# Side-chain changes in a minibinder for a four helix bundle protein

The target is a four helix bundle protein from Cyanophyceae.

Target sequence: MQRPTHHVQPLQVYQMAFQGSVAVARWAQPLLETSEVYLIQQFLATSQAVCAHLADAWGQRQHRESFIAALSTAQLQAAEMQTWIEAAIAAGYLAPNAGQDLYDHYRNLYTALDQLMATASTTPSLLKENAETPLPVTA

Starting binder sequence: MSEEEEIKEYLEELLEEFIEAVDEFKKYPEFRKNLKFDFKILEEFLEDYLDEEDAKEFIKKVKKALKKLDK

Structure prediction before any mutation:
């Protein structure tokens, strides 16, 4: 599902955010036994905030302006992740190769959010009921 | 395989990866403090791609994994 159609774009961006949070958690685990707890807390919190804001955006998906605003908030968190990753590389907590991969992941998520917001600006409803069964007809 | 079945398999792979990550990190209080989800909204999101039963089961598994961290 690397390049889904636009009706699955919200799932794509959520998947990217989730994969990012898993990657951060795996990297952070050995550092939780160190004195760098503050950096780790910020890193974990920001990675999970992207997921939380995307879930929040989805709850507002029937209201285009609210949906786009919540997506923009998630995008800000994805940009903050890039900043945290640069700091972690510079401080020596992330190896340059792993750090570059994680940085690129969040940059790609940022771009995917840009694309989703552009789509939402021209399409009042991003999810079609042709995604089928879980939505009630009256919802 | 239908598009819905492909999406379901994709989400199940993500769930397995999440559960493994959570289980690896169960002894780290800072990890636990930062794992927050709005499960009601996430369930509604998944229901656009999965039937209601599968979405509820996905959320149930995520909650179960997170409760391991709370203990």
């Amino acid at each position: 599902m690397q390049r889904p159609t636009h009706h699955v774009q919200p799932l794509q961006v959520y998947q990217m955010a989730f994969q990012g949070s898993v990657a951060v958690a795996r990297w952070a685990q050995p550092l939780l036994e160190t004195s760098e707890v503050y950096l780790i807390q910020q890193f974990l919190a920001t990675s999970q905030a992207v997921c939380a804001h995307l879930a929040d955006a989805w709850g507002q998906r029937q209201h285009r302006e609210s949906f786009i605003a919540a997506l923009s908030t998630a995008q800000l968190q994805a940009a903050e992740m890039q900043t945290w990753i640069e700091a972690a590389i510079a401080a020596g907590y992330l190896a340059p190769n792993a750090g570059q991969d994680l940085y690129d992941h969040y940059r790609n998520l940022y771009t995917a959010l840009d694309q989703l917001m552009a789509t939402a600006s021209t399409t009042p409803s991003l999810l079609k009921e042709n995604a089928e069964t879980p939505l009630p007809v009256t919802a | 395989m239908s598009e819905e079945e492909e999406i379901k398999e994709y989400l199940e792979e993500l769930l397995e990866e999440f559960i493994e990550a959570v289980d690896e990190f169960k002894k780290y209080p800072e990890f636990r403090k930062n794992l927050k989800f709005d499960f009601k909204i996430l369930e509604e999101f998944l229901e656009d791609y999965l039937d209601e039963e599968d979405a509820k089961e996905f959320i149930k598994k995520v909650k179960k994994a997170l409760k391991k961290l709370d203990k």

Every structure described here, and every effect on binding, is a computational estimate rather than a measurement.

## The junction of binder helices 2 and 3

The first variant is Y49I/E52F. Binder Y49, in helix 2, hydrogen-bonds to the backbone of target H7 and rests against V8, while binder E52, in helix 3, has no stable contact. The sequence containing both changes is predicted to bind more loosely. No reliable pose emerges, but isoleucine cannot supply tyrosine's hydrogen bond, which may contribute.

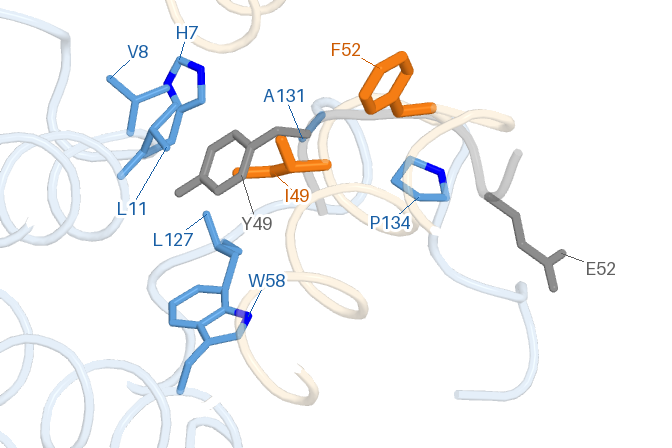
Y49I/E52F near target H7, V8, L11 and W58, with old side chains gray, new ones orange and target residues blue. In every panel, a dashed line is a polar contact in that particular model; a bond that most other predictions lack is treated as absent in the text.

L46W/L50I alters two leucines, in helix 2 and the following loop, that make no lasting target contact. For this variant, binding probably deteriorates. Its placement is uncertain, so contacts cannot explain the result.

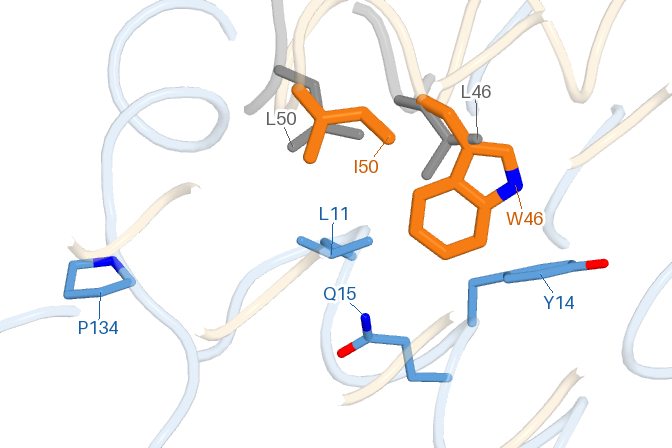
L46W/L50I with target L11, Y14, Q15 and P134.

L50Q makes that same loop leucine polar. Once it is introduced, the design becomes a weaker binder in the prediction. Again there is no dependable pose; leucine may support the binder's own fold. The starting design remains the incumbent.

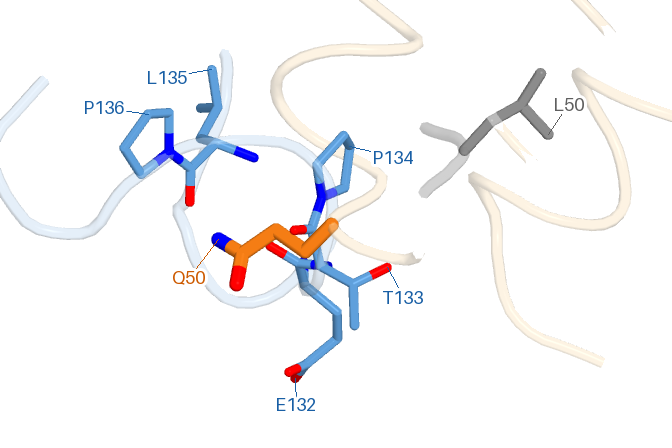
L50Q with target residues E132 through P136.

## Helix 1 and the adjoining loop

F18I/I19E changes helix 1, where binder F18 lies against the target's own F18 and binder I19 has no steady partner. Were the binder to take on both, the expected result would be a large improvement in binding, and this variant becomes the incumbent. I18 still meets target F18, and E19 remains unengaged. The pose shifts, bringing binder E3, E17 and F45 to target H7, Q15 and R61, respectively. A smaller residue at 18 may let the helix settle better, though neither change is tested alone.

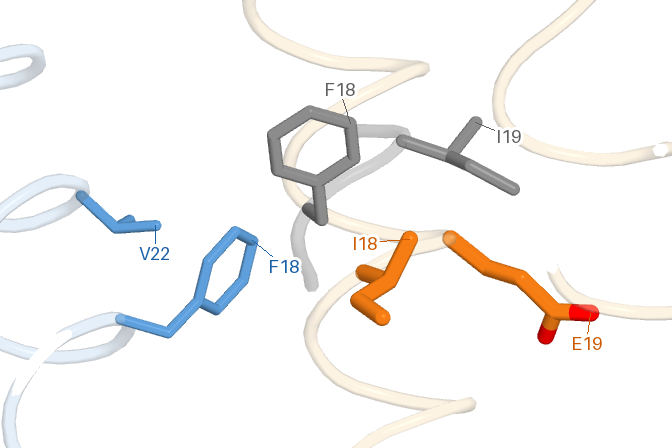
F18I/I19E with target F18 and V22.

I18F/F31L restores the ring opposite target F18 and shrinks a loop residue that touches target A25. The resulting sequence is predicted to bind far more loosely. It has no trustworthy pose; the loss fits a preference for isoleucine at 18, but F31L could also be responsible.

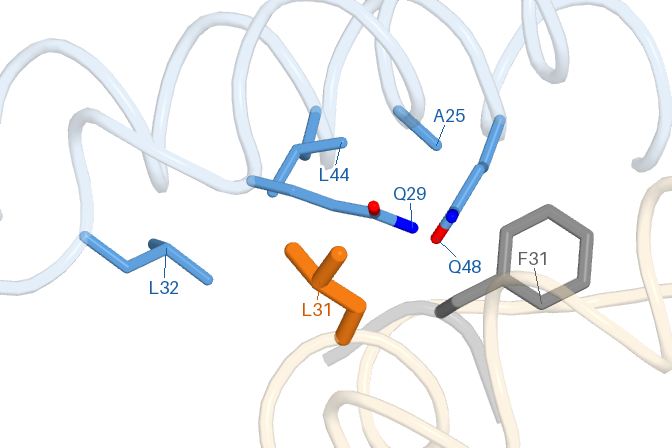
F31L with target A25, Q29, L32, L44 and Q48.

In A21S/F25Y, the old alanine grazes target F18 and V22, while the old phenylalanine covers target V22, A25, R26 and Q29. Binding probably deteriorates sharply for this variant. S21 presses on target F18 and V22, and Y25 moves toward the same pair, hydrogen-bonding to target S21. The tyrosine hydroxyl may draw the ring off its former patch.

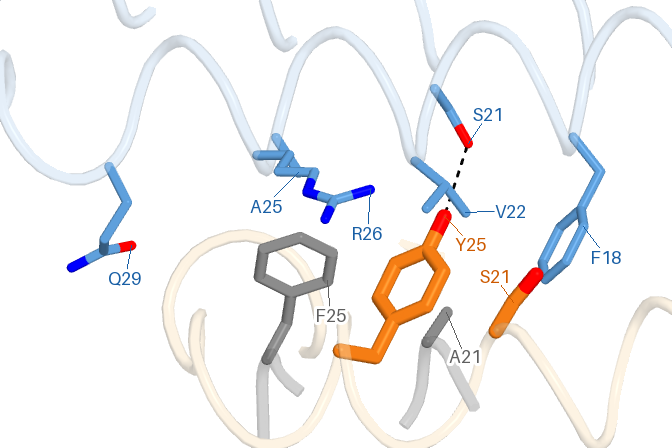
A21S/F25Y with target F18, S21, V22, A25, R26 and Q29.

E30F replaces a loop glutamate that only brushes target L32 and Q41. With it, the design becomes a tighter binder by prediction, and the new incumbent. F30 nestles among target L32, V37, I40, Q41 and L44, and the backbones of binder N34 and D38 gain hydrogen bonds to target Q48 and Y14. This largely nonpolar patch likely suits a ring better than a carboxylate, which is costly to remove from water.

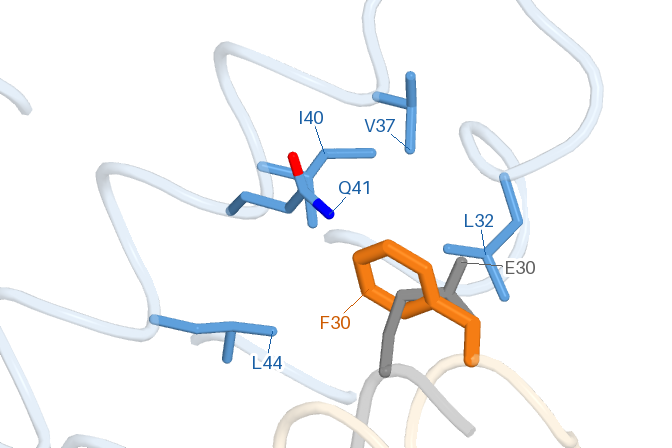
E30F with target L32, V37, I40, Q41 and L44.

## The middle of the interface

E17H/L42W spans two helices: E17 hydrogen-bonds to target Q15 and Q19, and binder L42 leans on target Y14. Adopting the pair would bring a large predicted loss of binding. H17 keeps both bonds and W42 reaches target L11 as well as Y14, but binder L14, F25 and F30 each give up contact. The bulky tryptophan may disturb the surrounding fit, although its effect is not isolated.

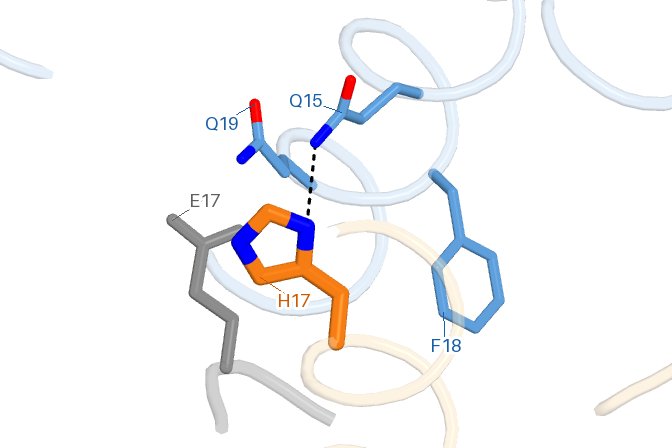
E17H with target Q15, F18 and Q19.

D38F replaces the helix 2 aspartate whose backbone bonds to target Y14. The sequence containing it is modelled to bind more loosely. F38 touches target L11, Y14, Q15 and F18, but the pose shifts and binder I18 leaves target F18. The ring seems to compete for surface that helix 1 already uses.

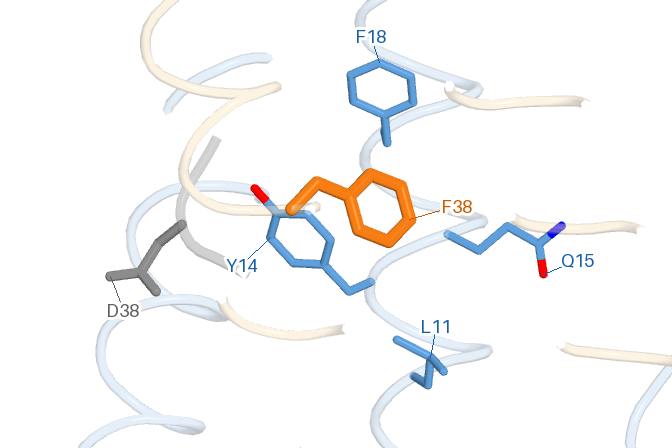
D38F with target L11, Y14, Q15 and F18.

L35S changes a helix 2 leucine seated against target A25 and L44. For this variant, binding probably weakens. Serine only skims target Q48, and binder F30 loses target L44, suggesting that leucine both covers nonpolar surface and steadies the loop.

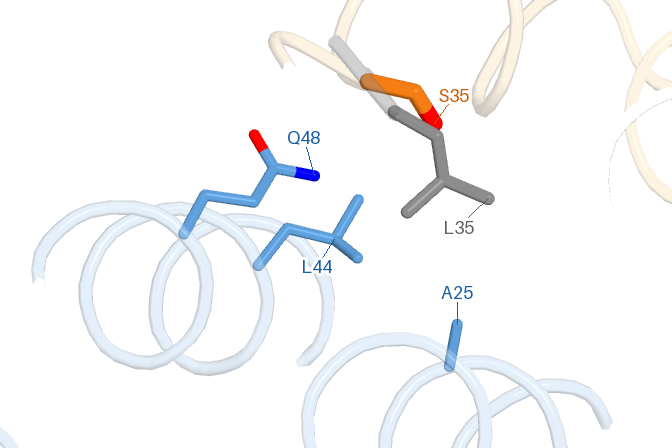
L35S with target A25, L44 and Q48.

F25Y/L42F alters the ring lying across target V22, A25, R26 and Q29, and the leucine beside target Y14. Once both are introduced, the design is expected to be a much weaker binder. Y25 retains only target A25 from that patch and bonds to the backbone of target S21, while binder F42 moves to target W58. Both Y25 variants reduce coverage of the patch, hinting that the hydroxyl is unwelcome, but each carries another change.

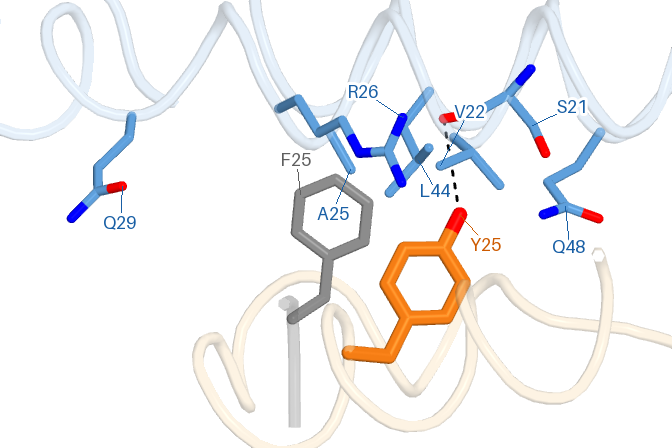
F25Y with target S21, V22, A25, R26 and Q29.

F25I/N34Q removes the same ring and lengthens the helix 2 residue whose backbone bonds to target Q48. Were the binder to take these on, computed binding would fall steeply. I25 reaches only target V22, and binder Q34 makes glancing contacts without the bond. Isoleucine is probably too short to span what phenylalanine covers.

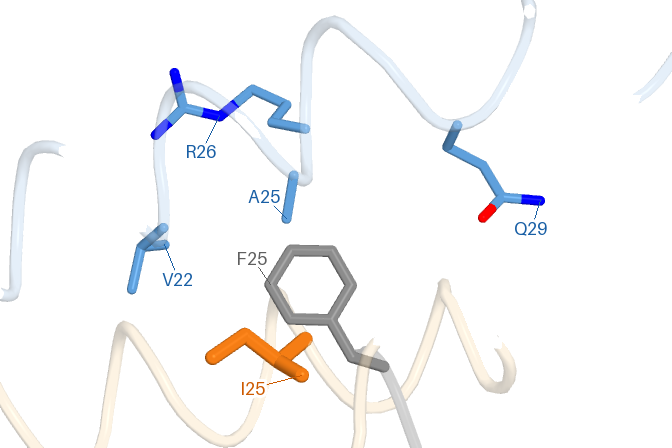
F25I with target V22, A25, R26 and Q29.

## The polar side chains of helix 1

E24L replaces a glutamate that forms a salt bridge with target R26 and a hydrogen bond with Q29. This sequence is predicted to hold the target more loosely. In a shifted pose, L24 takes over target V22 and A25 from binder F25. Binder D23 now pairs with target R26, apparently without making up for the displaced ring and lost glutamate.

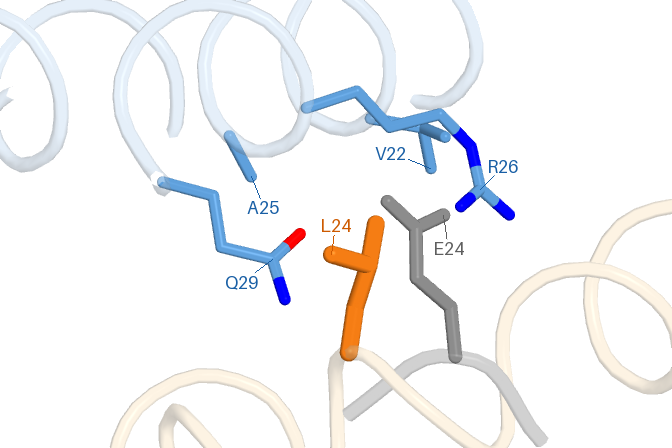
E24L with target V22, A25, R26 and Q29.

E6Q/E17K changes one glutamate that lightly touches target T5 and another that bonds to target Q15 and Q19. For this variant, binding probably deteriorates greatly. Q6 stays peripheral, and K17 lies against target F18 and Q19 with neither hydrogen bond. The pose shifts and binder F30 loses much of its patch. Lysine's inability to accept hydrogen bonds may be part of the cause.

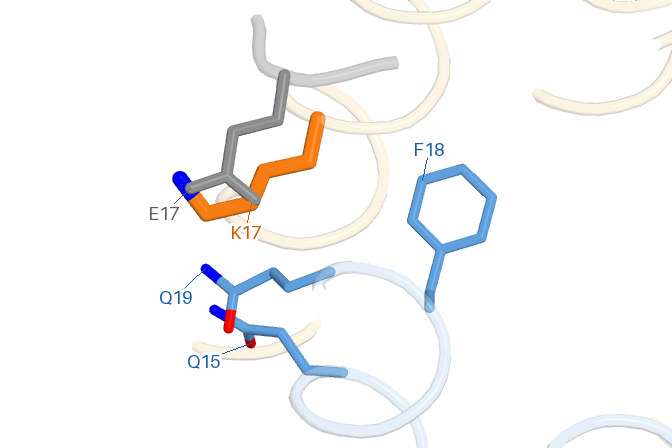
E17K with target Q15, F18 and Q19.

Y10W/D38E enlarges the ring against target L11, Q12 and Q15, and the helix 2 residue whose backbone bonds to target Y14. With both in place, the design becomes a far weaker binder in the model. W10 trades target L11 for V8, and binder E38 bonds to target Y14 while touching F18 and C51. The added bulk may drive the accompanying shift, which takes binder F30 off target L32 and V37.

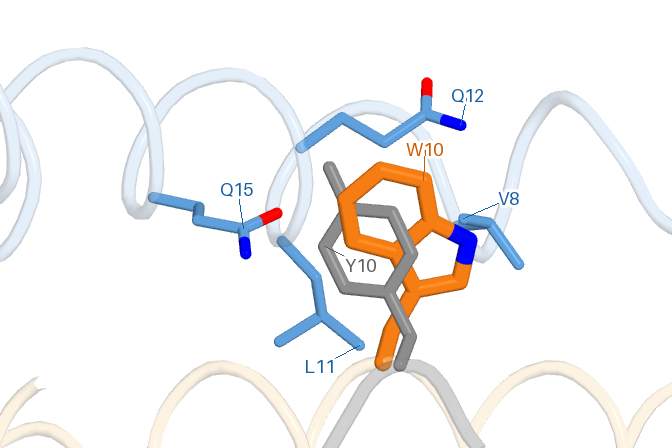
Y10W with target V8, L11, Q12 and Q15.

## The face of helix 2

N34H/D38S changes two residues whose backbones bond to target Q48 and Y14. Taking on both would improve predicted binding, so this variant becomes the incumbent. H34 hydrogen-bonds to target S21 and fits against Q48 and C51, while binder S38 meets target F18. As the pose adjusts, binder F30 gains target A25 and Q29. Histidine may bridge two target helices while the small serine allows a close approach, but their contributions cannot be separated.

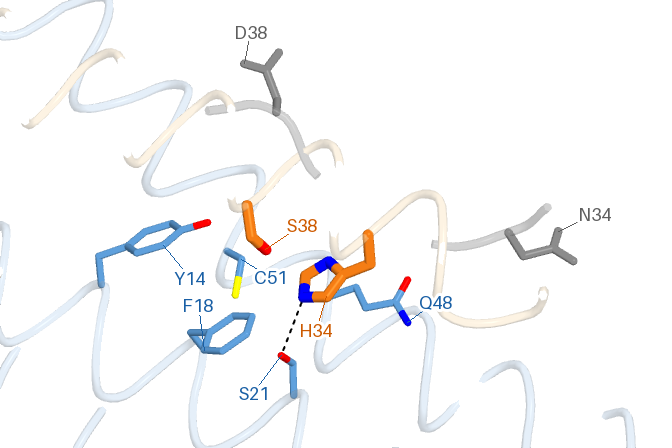
N34H/D38S with target Y14, F18, S21, Q48 and C51.

I41Q/F45K replaces an isoleucine touching target Y14 and A55 and a phenylalanine touching target L11, Y14 and W58. The sequence containing them is predicted to bind much more loosely. The binder shifts, placing Q41 on target A52 and K45 in a salt bridge with target D56. That charge pair probably cannot repay the lost hydrophobic packing.

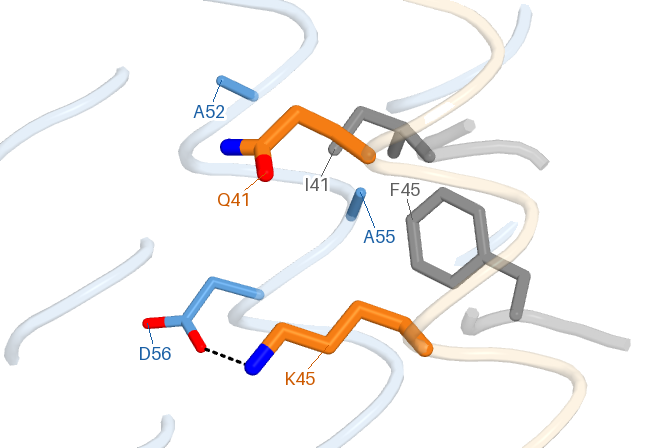
I41Q/F45K with target A52, A55 and D56.

## The interface as a whole

The best design carries F18I/I19E/E30F/N34H/D38S. It has a confidently modelled interface and is predicted to bind far more tightly than the start.

Final binder sequence: MSEEEEIKEYLEELLEEIEEAVDEFKKYPFFRKHLKFSFKILEEFLEDYLDEEDAKEFIKKVKKALKKLDK

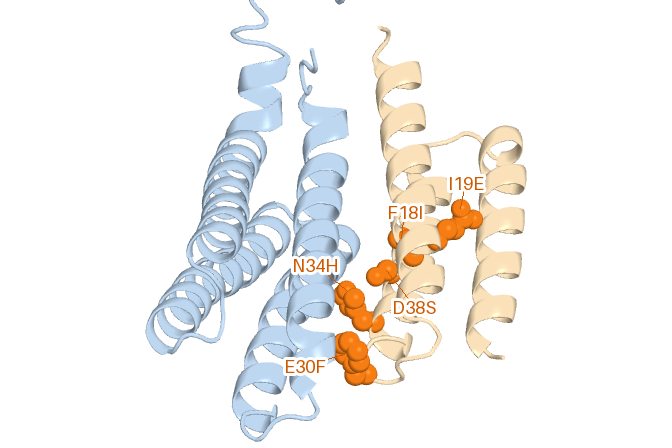
The final complex, with the target pale blue, the binder pale orange and side chains that differ from the start as orange spheres.

The predictions favor hydrophobic anchors along this target: binder F25 on target A25 and R26, binder F30 on target L32 and L44, binder I18 and L35 on target F18, and binder I41 and F45 around target Y14 and W58. Beside these, they favor polar partners: binder E17 for target Q15 and Q19, binder E24 for target R26, and binder H34 for target S21, together with a small serine at 38. Single changes support F30, L35 and E24; the other choices rest on pairs.

They disfavor polar replacements for the anchors, tyrosine or isoleucine at 25, extra bulk at 10, 38 or 42, and disturbance around binder Y49 and L50. A new contact appears worthwhile mainly when it adds coverage without crowding out an existing anchor.